The target is a DUF5666 domain-containing protein from Sphingomonadaceae.

Target sequence: MKFKTLSIALALIATPALAHGDDKPRHGGQVVEVGETVFELVRAPAGVSLYVMEDGDEVPAAGMMGKLFVTTGAQRSEIVLTPAAKNQFVAKGAKIAVGSKVGVLLIDRKTQARQTATFAVK

Starting nanobody, numbered sequentially: QVQLVESGGGLAKPGGSLRLSCVATGTINSRGIMGWYRQAPGKDRELVAEILTKDQGMYADSVKGRFTISRDDAKNAVYLQMSDLKSEDTAVYYCNILIFDVSPGGMRVTDYWGQGTRVTVSS

All structures and binding outcomes here are computed predictions, with no experiment behind them.

How does the Thr53→Ser mutant fare against the target compared with the starting nanobody?

Result: It is predicted to fare better. This CDR2 residue loses a methyl group but still rests against target Val80. The binder shifts, its Gln56 gaining a hydrogen bond to the backbone of target Leu81 while its Asn29 draws away from target Arg76. The smaller side chain may let the loop settle more comfortably. This mutant becomes the template, the best design so far, on which changes are made.

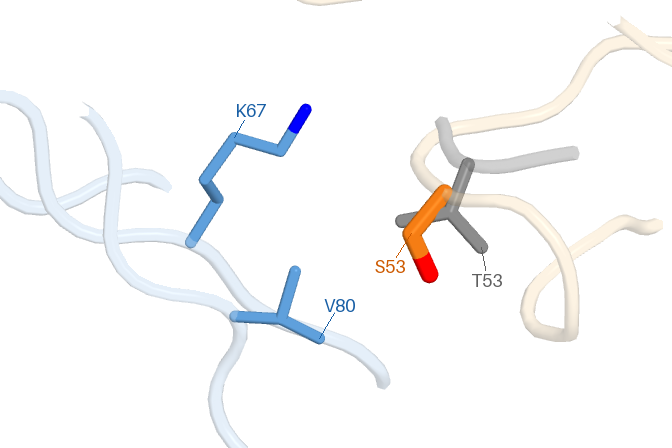
Thr53→Ser is shown with the old side chain in gray, the new one in orange, and target Lys67 and Val80 in blue. These views use one predicted model apiece and draw its polar contacts as dashes; the discussion ignores those that don't recur across predictions.

What is the expected binding outcome of Arg31→Glu/Ile33→Met?

Result: Probably diminished binding. In CDR1, Arg31 makes a backbone hydrogen bond to target Glu78, whereas glutamate brings a negative charge near that acid, which suggests repulsion. Met33 keeps isoleucine's contacts with target Leu105 and Ile107 but loses Arg114. Either change could be responsible, and neither is kept.

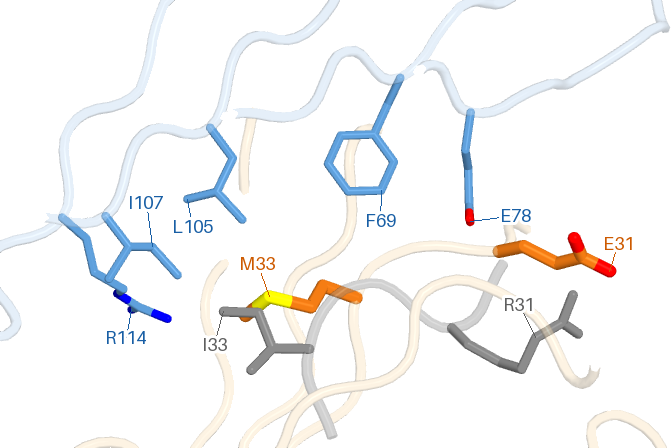
Arg31→Glu/Ile33→Met is shown with target Phe69, Glu78, Leu105, Ile107 and Arg114.

Is the Asp101→Ser mutant a stronger binder?

Result: No, it is predicted to be weaker. Asp101 in CDR3 forms a salt bridge with target Arg76, and the neutral serine finds no lasting partner. The binder moves, and its neighboring Val102 loses target Phe69 and Val70. The charge pair probably helps position the loop in this template, which keeps its aspartate.

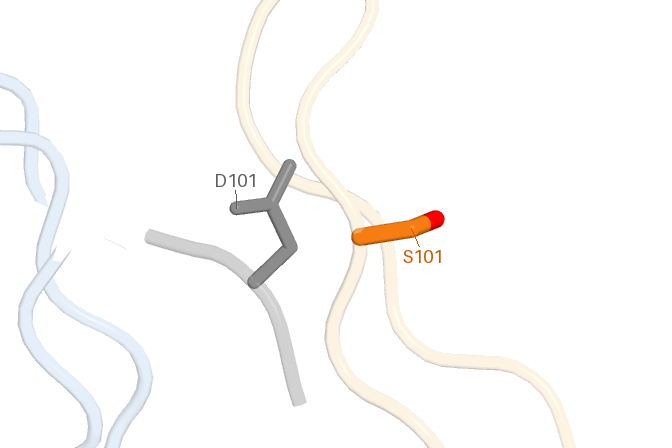
Asp101→Ser is shown with the old binder laid onto the new pose.

Would Asn29→Leu/Thr53's serine replacement, Ser53→Gly, help or hurt the interaction with the target?

Result: Hurt, and badly, in the prediction. In the template, Asn29 of CDR1 only grazes target Arg76, and Ser53 lies against target Val80. The mutant cannot be placed reliably, so there are no new contacts to explain the loss. Both changes are dropped.

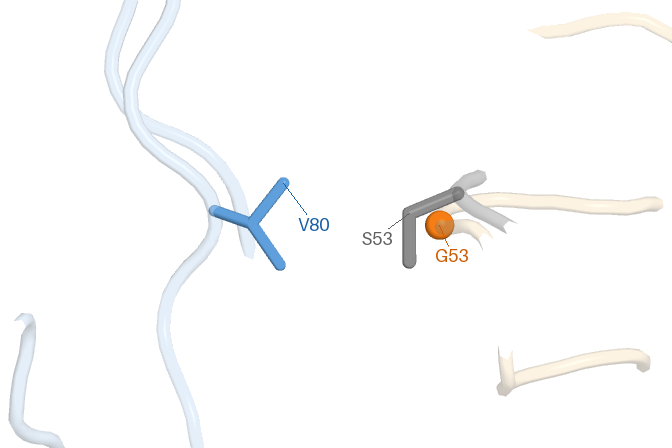
Ser53→Gly is shown beside target Val80, with the mutant laid onto the template's pose.

How does Asp101→Phe/Val102→Ile compare with the template?

Result: It is predicted to fare far worse and is discarded. Phenylalanine gives up the salt bridge to target Arg76 and makes no stable contact in return. Ile102 still touches target Phe69 and Lys101, but loses valine's other contacts, including the backbone hydrogen bond to target Thr71. This stretch of CDR3 seems to loosen, though the pair alone cannot tell us which change is responsible.

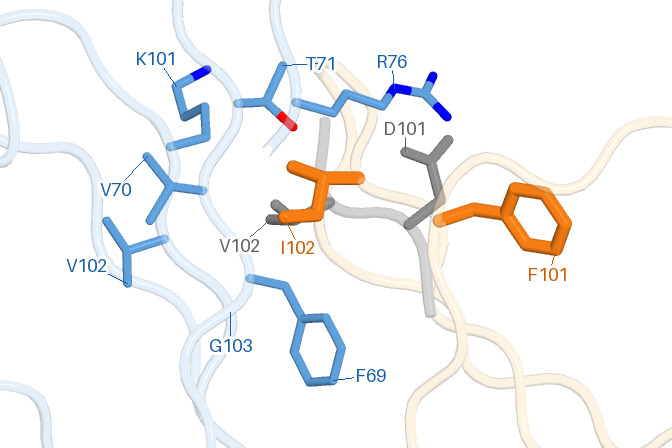
Asp101→Phe/Val102→Ile is shown with target residues including Phe69, Thr71, Arg76 and Lys101.

What should we expect from Met58→Asn/Tyr59→His?

Result: Improved binding is predicted. Met58 in CDR2 lies against target Met65, Arg109 and Gln112. The shorter, polar asparagine stays against Arg109 and hydrogen-bonds to its backbone, while position 59 has no steady contact before or after. Elsewhere, binder Glu50 loses its salt bridge to target Arg114, and binder Arg31 gains a backbone hydrogen bond to target Lys67. Asparagine's new bond is a plausible contributor, but it is not tested alone. Both changes enter the template.

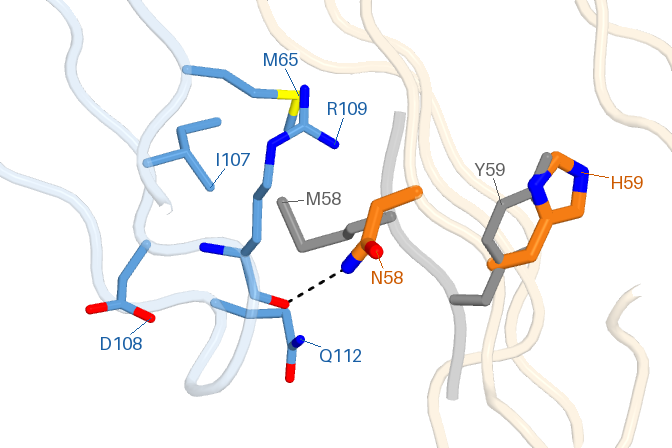
Met58→Asn/Tyr59→His is shown with target Met65, Ile107, Asp108, Arg109 and Gln112.

Does Val102→Ile by itself make a stronger binder?

Result: No, it is predicted to bind about as well, and valine stays. Isoleucine preserves the backbone bond to target Thr71 and the contact with Lys101, and also reaches the target's Phe69, Arg76, Val102 and Thr118 without evident benefit. That tolerance points to Asp101→Phe as the likelier cause of the earlier large loss, although the template has since changed.

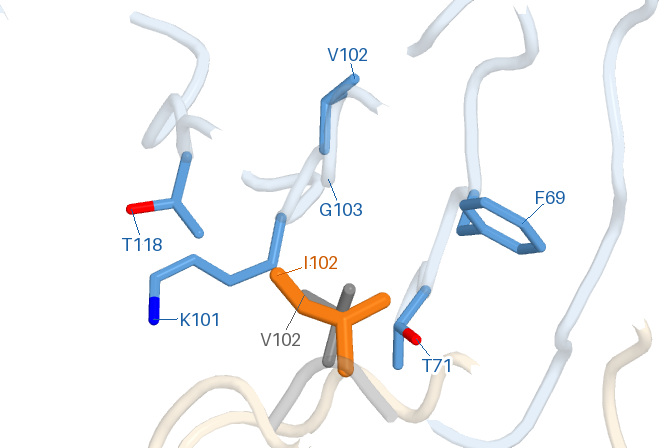
Val102→Ile is shown with target Phe69, Thr71, Lys101, Val102, Gly103 and Thr118.

Would Gly32→Thr/Leu98→Glu help or hurt?

Result: Help, according to the prediction. Leu98 in CDR3 merely leans on target Arg114, whereas glutamate answers its positive charge with a salt bridge. In CDR1, Gly32 hardly meets the target, while Thr32 makes a backbone hydrogen bond to target Lys67. The pose shifts, and binder Arg31 trades its bonds to target Lys67 and Glu78 for bonds to Thr71 and the Val70 backbone. The charge pairing is an attractive explanation, but the credit belongs to the two changes together, and both join the template.

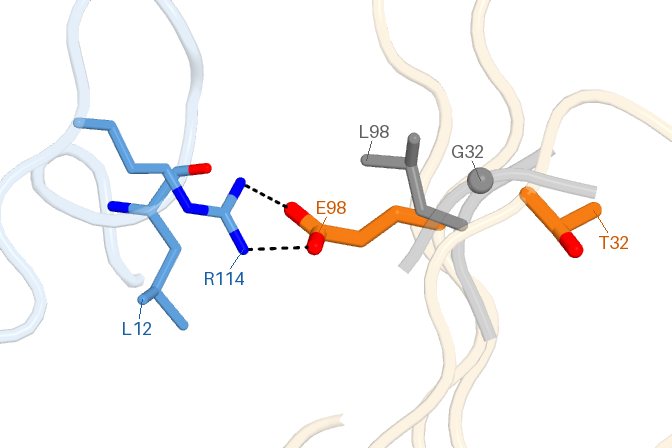
Gly32→Thr/Leu98→Glu is shown with target Leu12 and Arg114, the old binder laid onto the new pose.

How does Arg31→Lys/Asp101→Gly fare beside this template?

Result: About equally, as modelled. Lysine lacks arginine's bonds to target Val70 and Thr71 and only skims the surface, and glycine cannot form the salt bridge to target Arg76. However, binder Ser30 and Thr32 gain hydrogen bonds to target Glu78, which may compensate. The Asp101 salt bridge therefore appears dispensable in some settings. The template is unchanged.

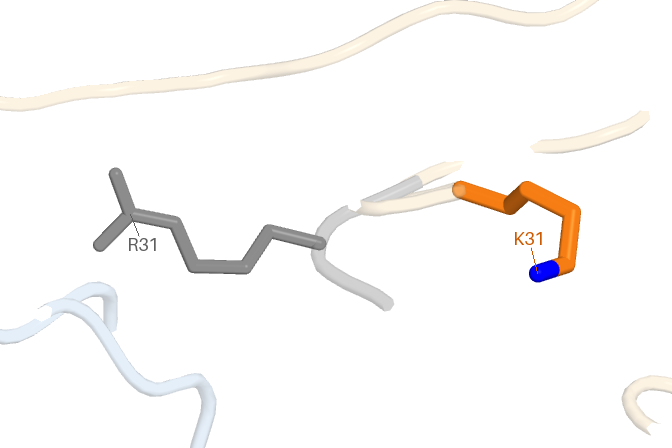
Arg31→Lys is shown with the old binder superimposed on the new pose.

What is the expected outcome of Gly57→Arg/Pro104→Gly?

Result: Probably unchanged binding. Position 57 in CDR2 bonds to target Arg109 through its backbone, which arginine can do as well as glycine. In CDR3, removing the proline ring leaves only a glancing contact with target Lys101, apparently at little cost. Neither change is kept.

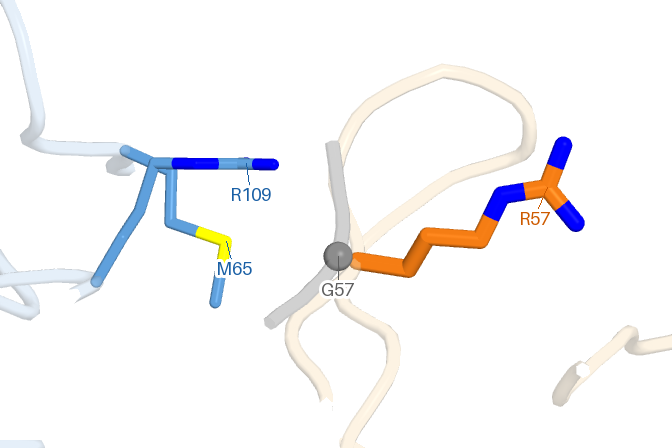
Gly57→Arg is shown with target Met65 and Arg109.

Is the Gln56→Val/Phe100→Lys mutant a stronger binder?

Result: No, it is predicted to be far weaker and is set aside. Gln56 in CDR2 touches target Met65 and hydrogen-bonds to the backbone of Gly66 and Leu81, while Phe100 in CDR3 covers target Phe69 and Leu105. Valine's side chain cannot make such bonds, and lysine would bring a charge to a nonpolar patch. Either could be costly, but this is inference, because the mutant has no trustworthy pose.

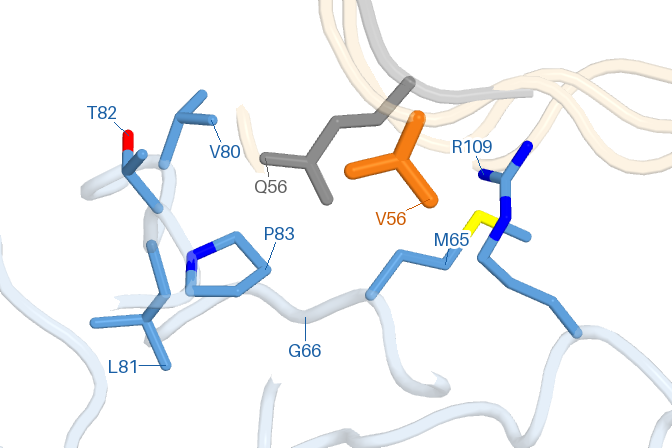
Gln56→Val is laid onto the template's pose, with target residues including Met65, Gly66, Val80 and Leu81.

Would Asp111→Glu help or hurt the interaction?

Result: Neither, really, in the prediction. Asp111 in CDR3 has no steady partner, and the longer glutamate just brushes target Phe3 as the pose shifts. The position seems peripheral, and aspartate stays.

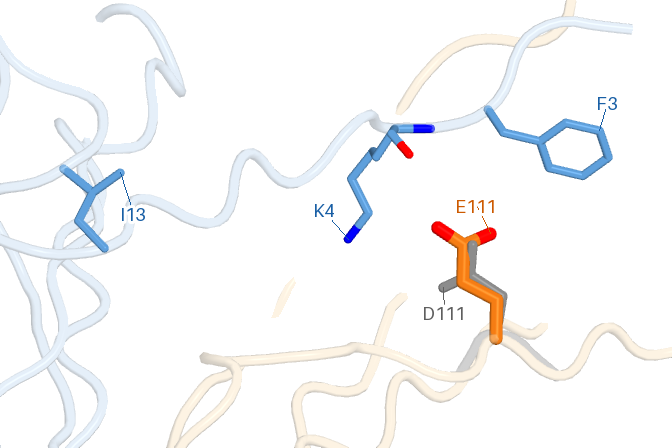
Asp111→Glu is shown with target Phe3, Lys4 and Ile13.

How does Arg31→Ile/Val102→Ile measure up to the template?

Result: It is predicted to fare about equally. Ile31 replaces arginine's network around target Phe69 and Thr71 with a backbone bond to Lys67. Ile102 loses target Phe69 and Thr71 but reaches Thr118. New hydrogen bonds, from binder Thr32 to target Glu78 and from the backbone of binder Phe100 to target Arg76, may offset the losses. The template stands.

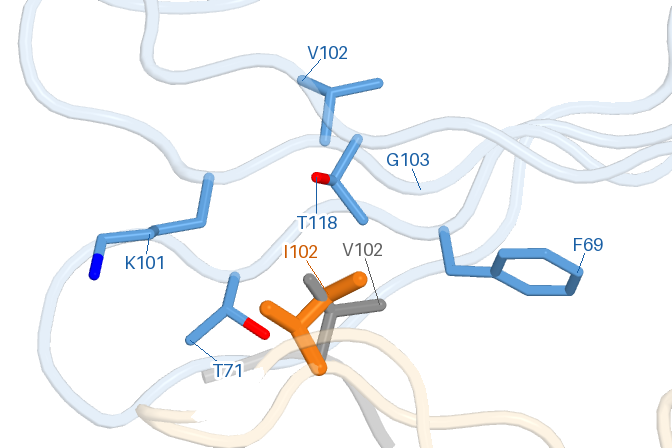
Val102→Ile is shown among target Phe69, Thr71, Lys101, Val102, Gly103 and Thr118.

What binding outcome should we expect from Arg31→Leu/Asp111→Glu?

Result: Little change is predicted. Leucine gives up arginine's hydrogen bonds and scarcely meets the target, and Glu111 finds no lasting contact. Binder Ser30 and Thr32 again bond to target Glu78, suggesting that CDR1 has another, comparable way to sit. Neither change is carried forward.

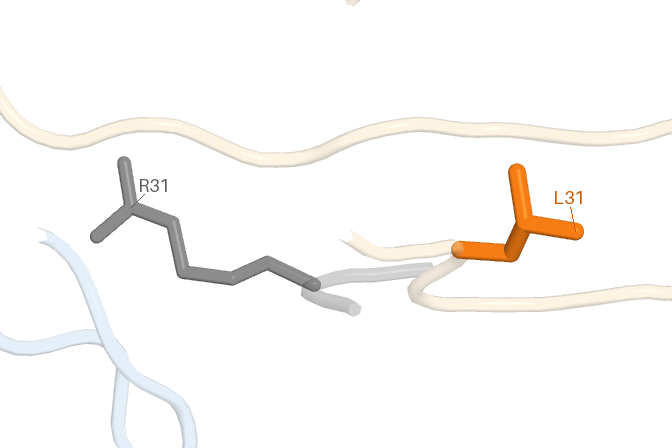
Arg31→Leu is shown with the old binder laid onto the new pose.

Does Ser30→Lys/Glu50→His make a stronger binder?

Result: No, its modelled binding is about the same. Ser30 hardly reaches target Lys67 and Glu78, whereas lysine makes a backbone bond to the former and rests on the latter. In CDR2, His50 keeps glutamate's contacts with target Met65 and Ile107 but exchanges the Arg114 salt bridge for a hydrogen bond to Gln112. Gains and losses may cancel, and the template stays.

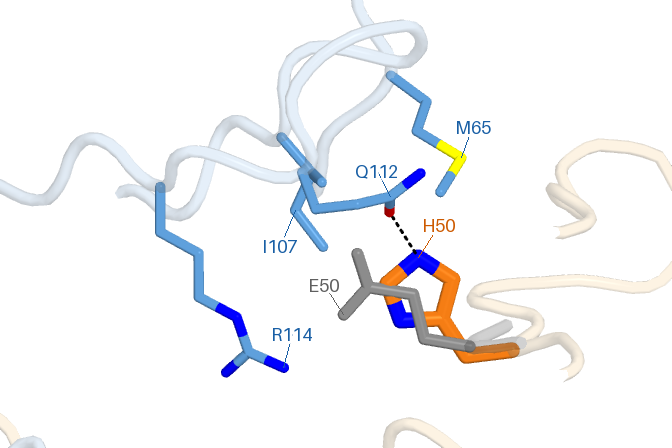
Glu50→His is shown with target Met65, Ile107, Gln112 and Arg114.

Would Ser30→Ala help or hurt?

Result: Neither, by the prediction. Removing the hydroxyl ends only faint contacts with target Lys67 and Glu78, so it seems to contribute little in this template. Serine is retained.

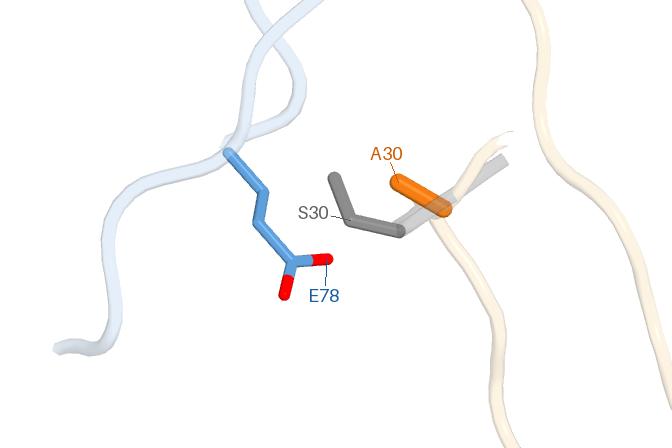
Ser30→Ala is shown with target Glu78.

How does Phe100→Met/Val102→Phe fare compared with the template?

Result: It is predicted to fare worse. Met100 holds on to target Phe69 but loses Leu105. The bulky Phe102 reaches target Val104 and Thr118, but loses Lys101 and the backbone bond to Thr71. Both replacements are hydrophobic, so shape probably matters here as well as greasiness. Their effects cannot be separated, and both are dropped.

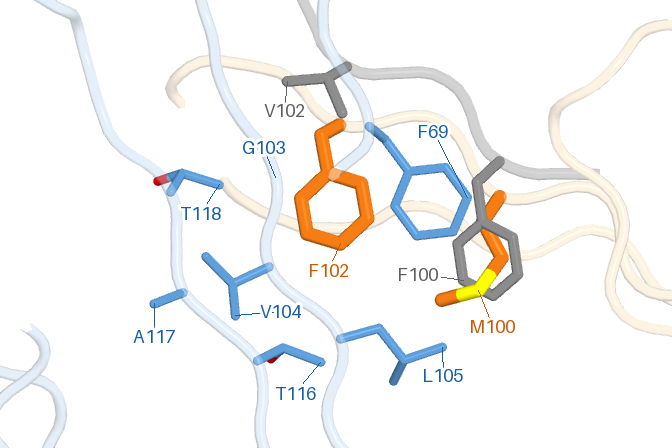
Phe100→Met/Val102→Phe is shown with target residues including Phe69, Val104, Leu105 and Thr118.

What is the expected outcome of Ser53→Tyr/Asn58→Tyr?

Result: Greatly diminished binding is predicted. Tyr53 still meets target Val80, but Tyr58 lies against target Gln112, abandoning Met65 and the bond to the Arg109 backbone. Binder Glu50 also comes away from target Met65 and Ile107. One or both rings may be too large for CDR2 to lie close, and neither is kept.

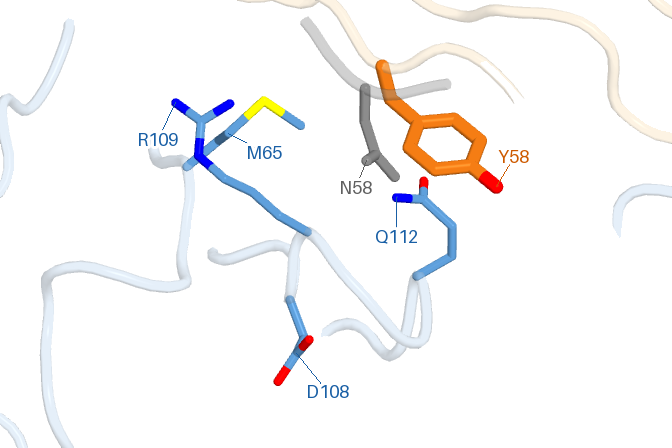
Asn58→Tyr is shown with target Met65, Asp108, Arg109 and Gln112.

The best design overall carries Gly32→Thr/Thr53→Ser/Met58→Asn/Tyr59→His/Leu98→Glu. It is predicted to bind far better than the starting nanobody, and its interface is modelled with confidence.

Final sequence: QVQLVESGGGLAKPGGSLRLSCVATGTINSRTIMGWYRQAPGKDRELVAEILSKDQGNHADSVKGRFTISRDDAKNAVYLQMSDLKSEDTAVYYCNIEIFDVSPGGMRVTDYWGQGTRVTVSS

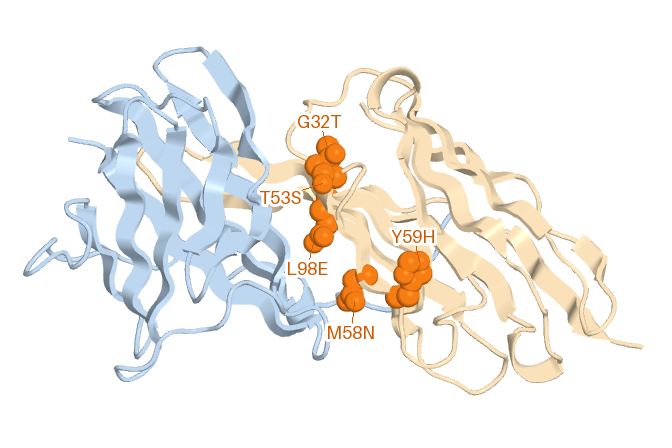
The final complex is shown with the target in pale blue, the binder in pale orange, and side chains that differ from the start as orange spheres.

So what does this target want from a binder? In CDR2, the predictions favor compact polar residues: serine at 53 against target Val80, and asparagine at 58, introduced together with His59, bonding to the backbone of target Arg109. Alongside them, binder Gln56 bonds to exposed target backbone, and binder Leu52 covers target Met65 and Ile107.

In CDR3, they favor phenylalanine at 100 over target Phe69 and Leu105, with valine or isoleucine at 102. Acids flank this nonpolar patch: Glu98, introduced together with Thr32, pairs with target Arg114, and Asp101 pairs with target Arg76, although glycine can stand in at 101 when accompanied by Lys31. Binder positions 30, 57, 104 and 111 tolerate the replacements tried, and 31 accepts lysine, isoleucine or leucine in the combinations tested.

The predictions disfavor serine, and probably phenylalanine, at binder position 101. The other warnings come from paired changes and are less certain: avoid an acid at 31 near target Glu78, glycine at 53, large rings at 53, 58 or 102, and giving up the binder's Gln56 amide or Phe100 ring.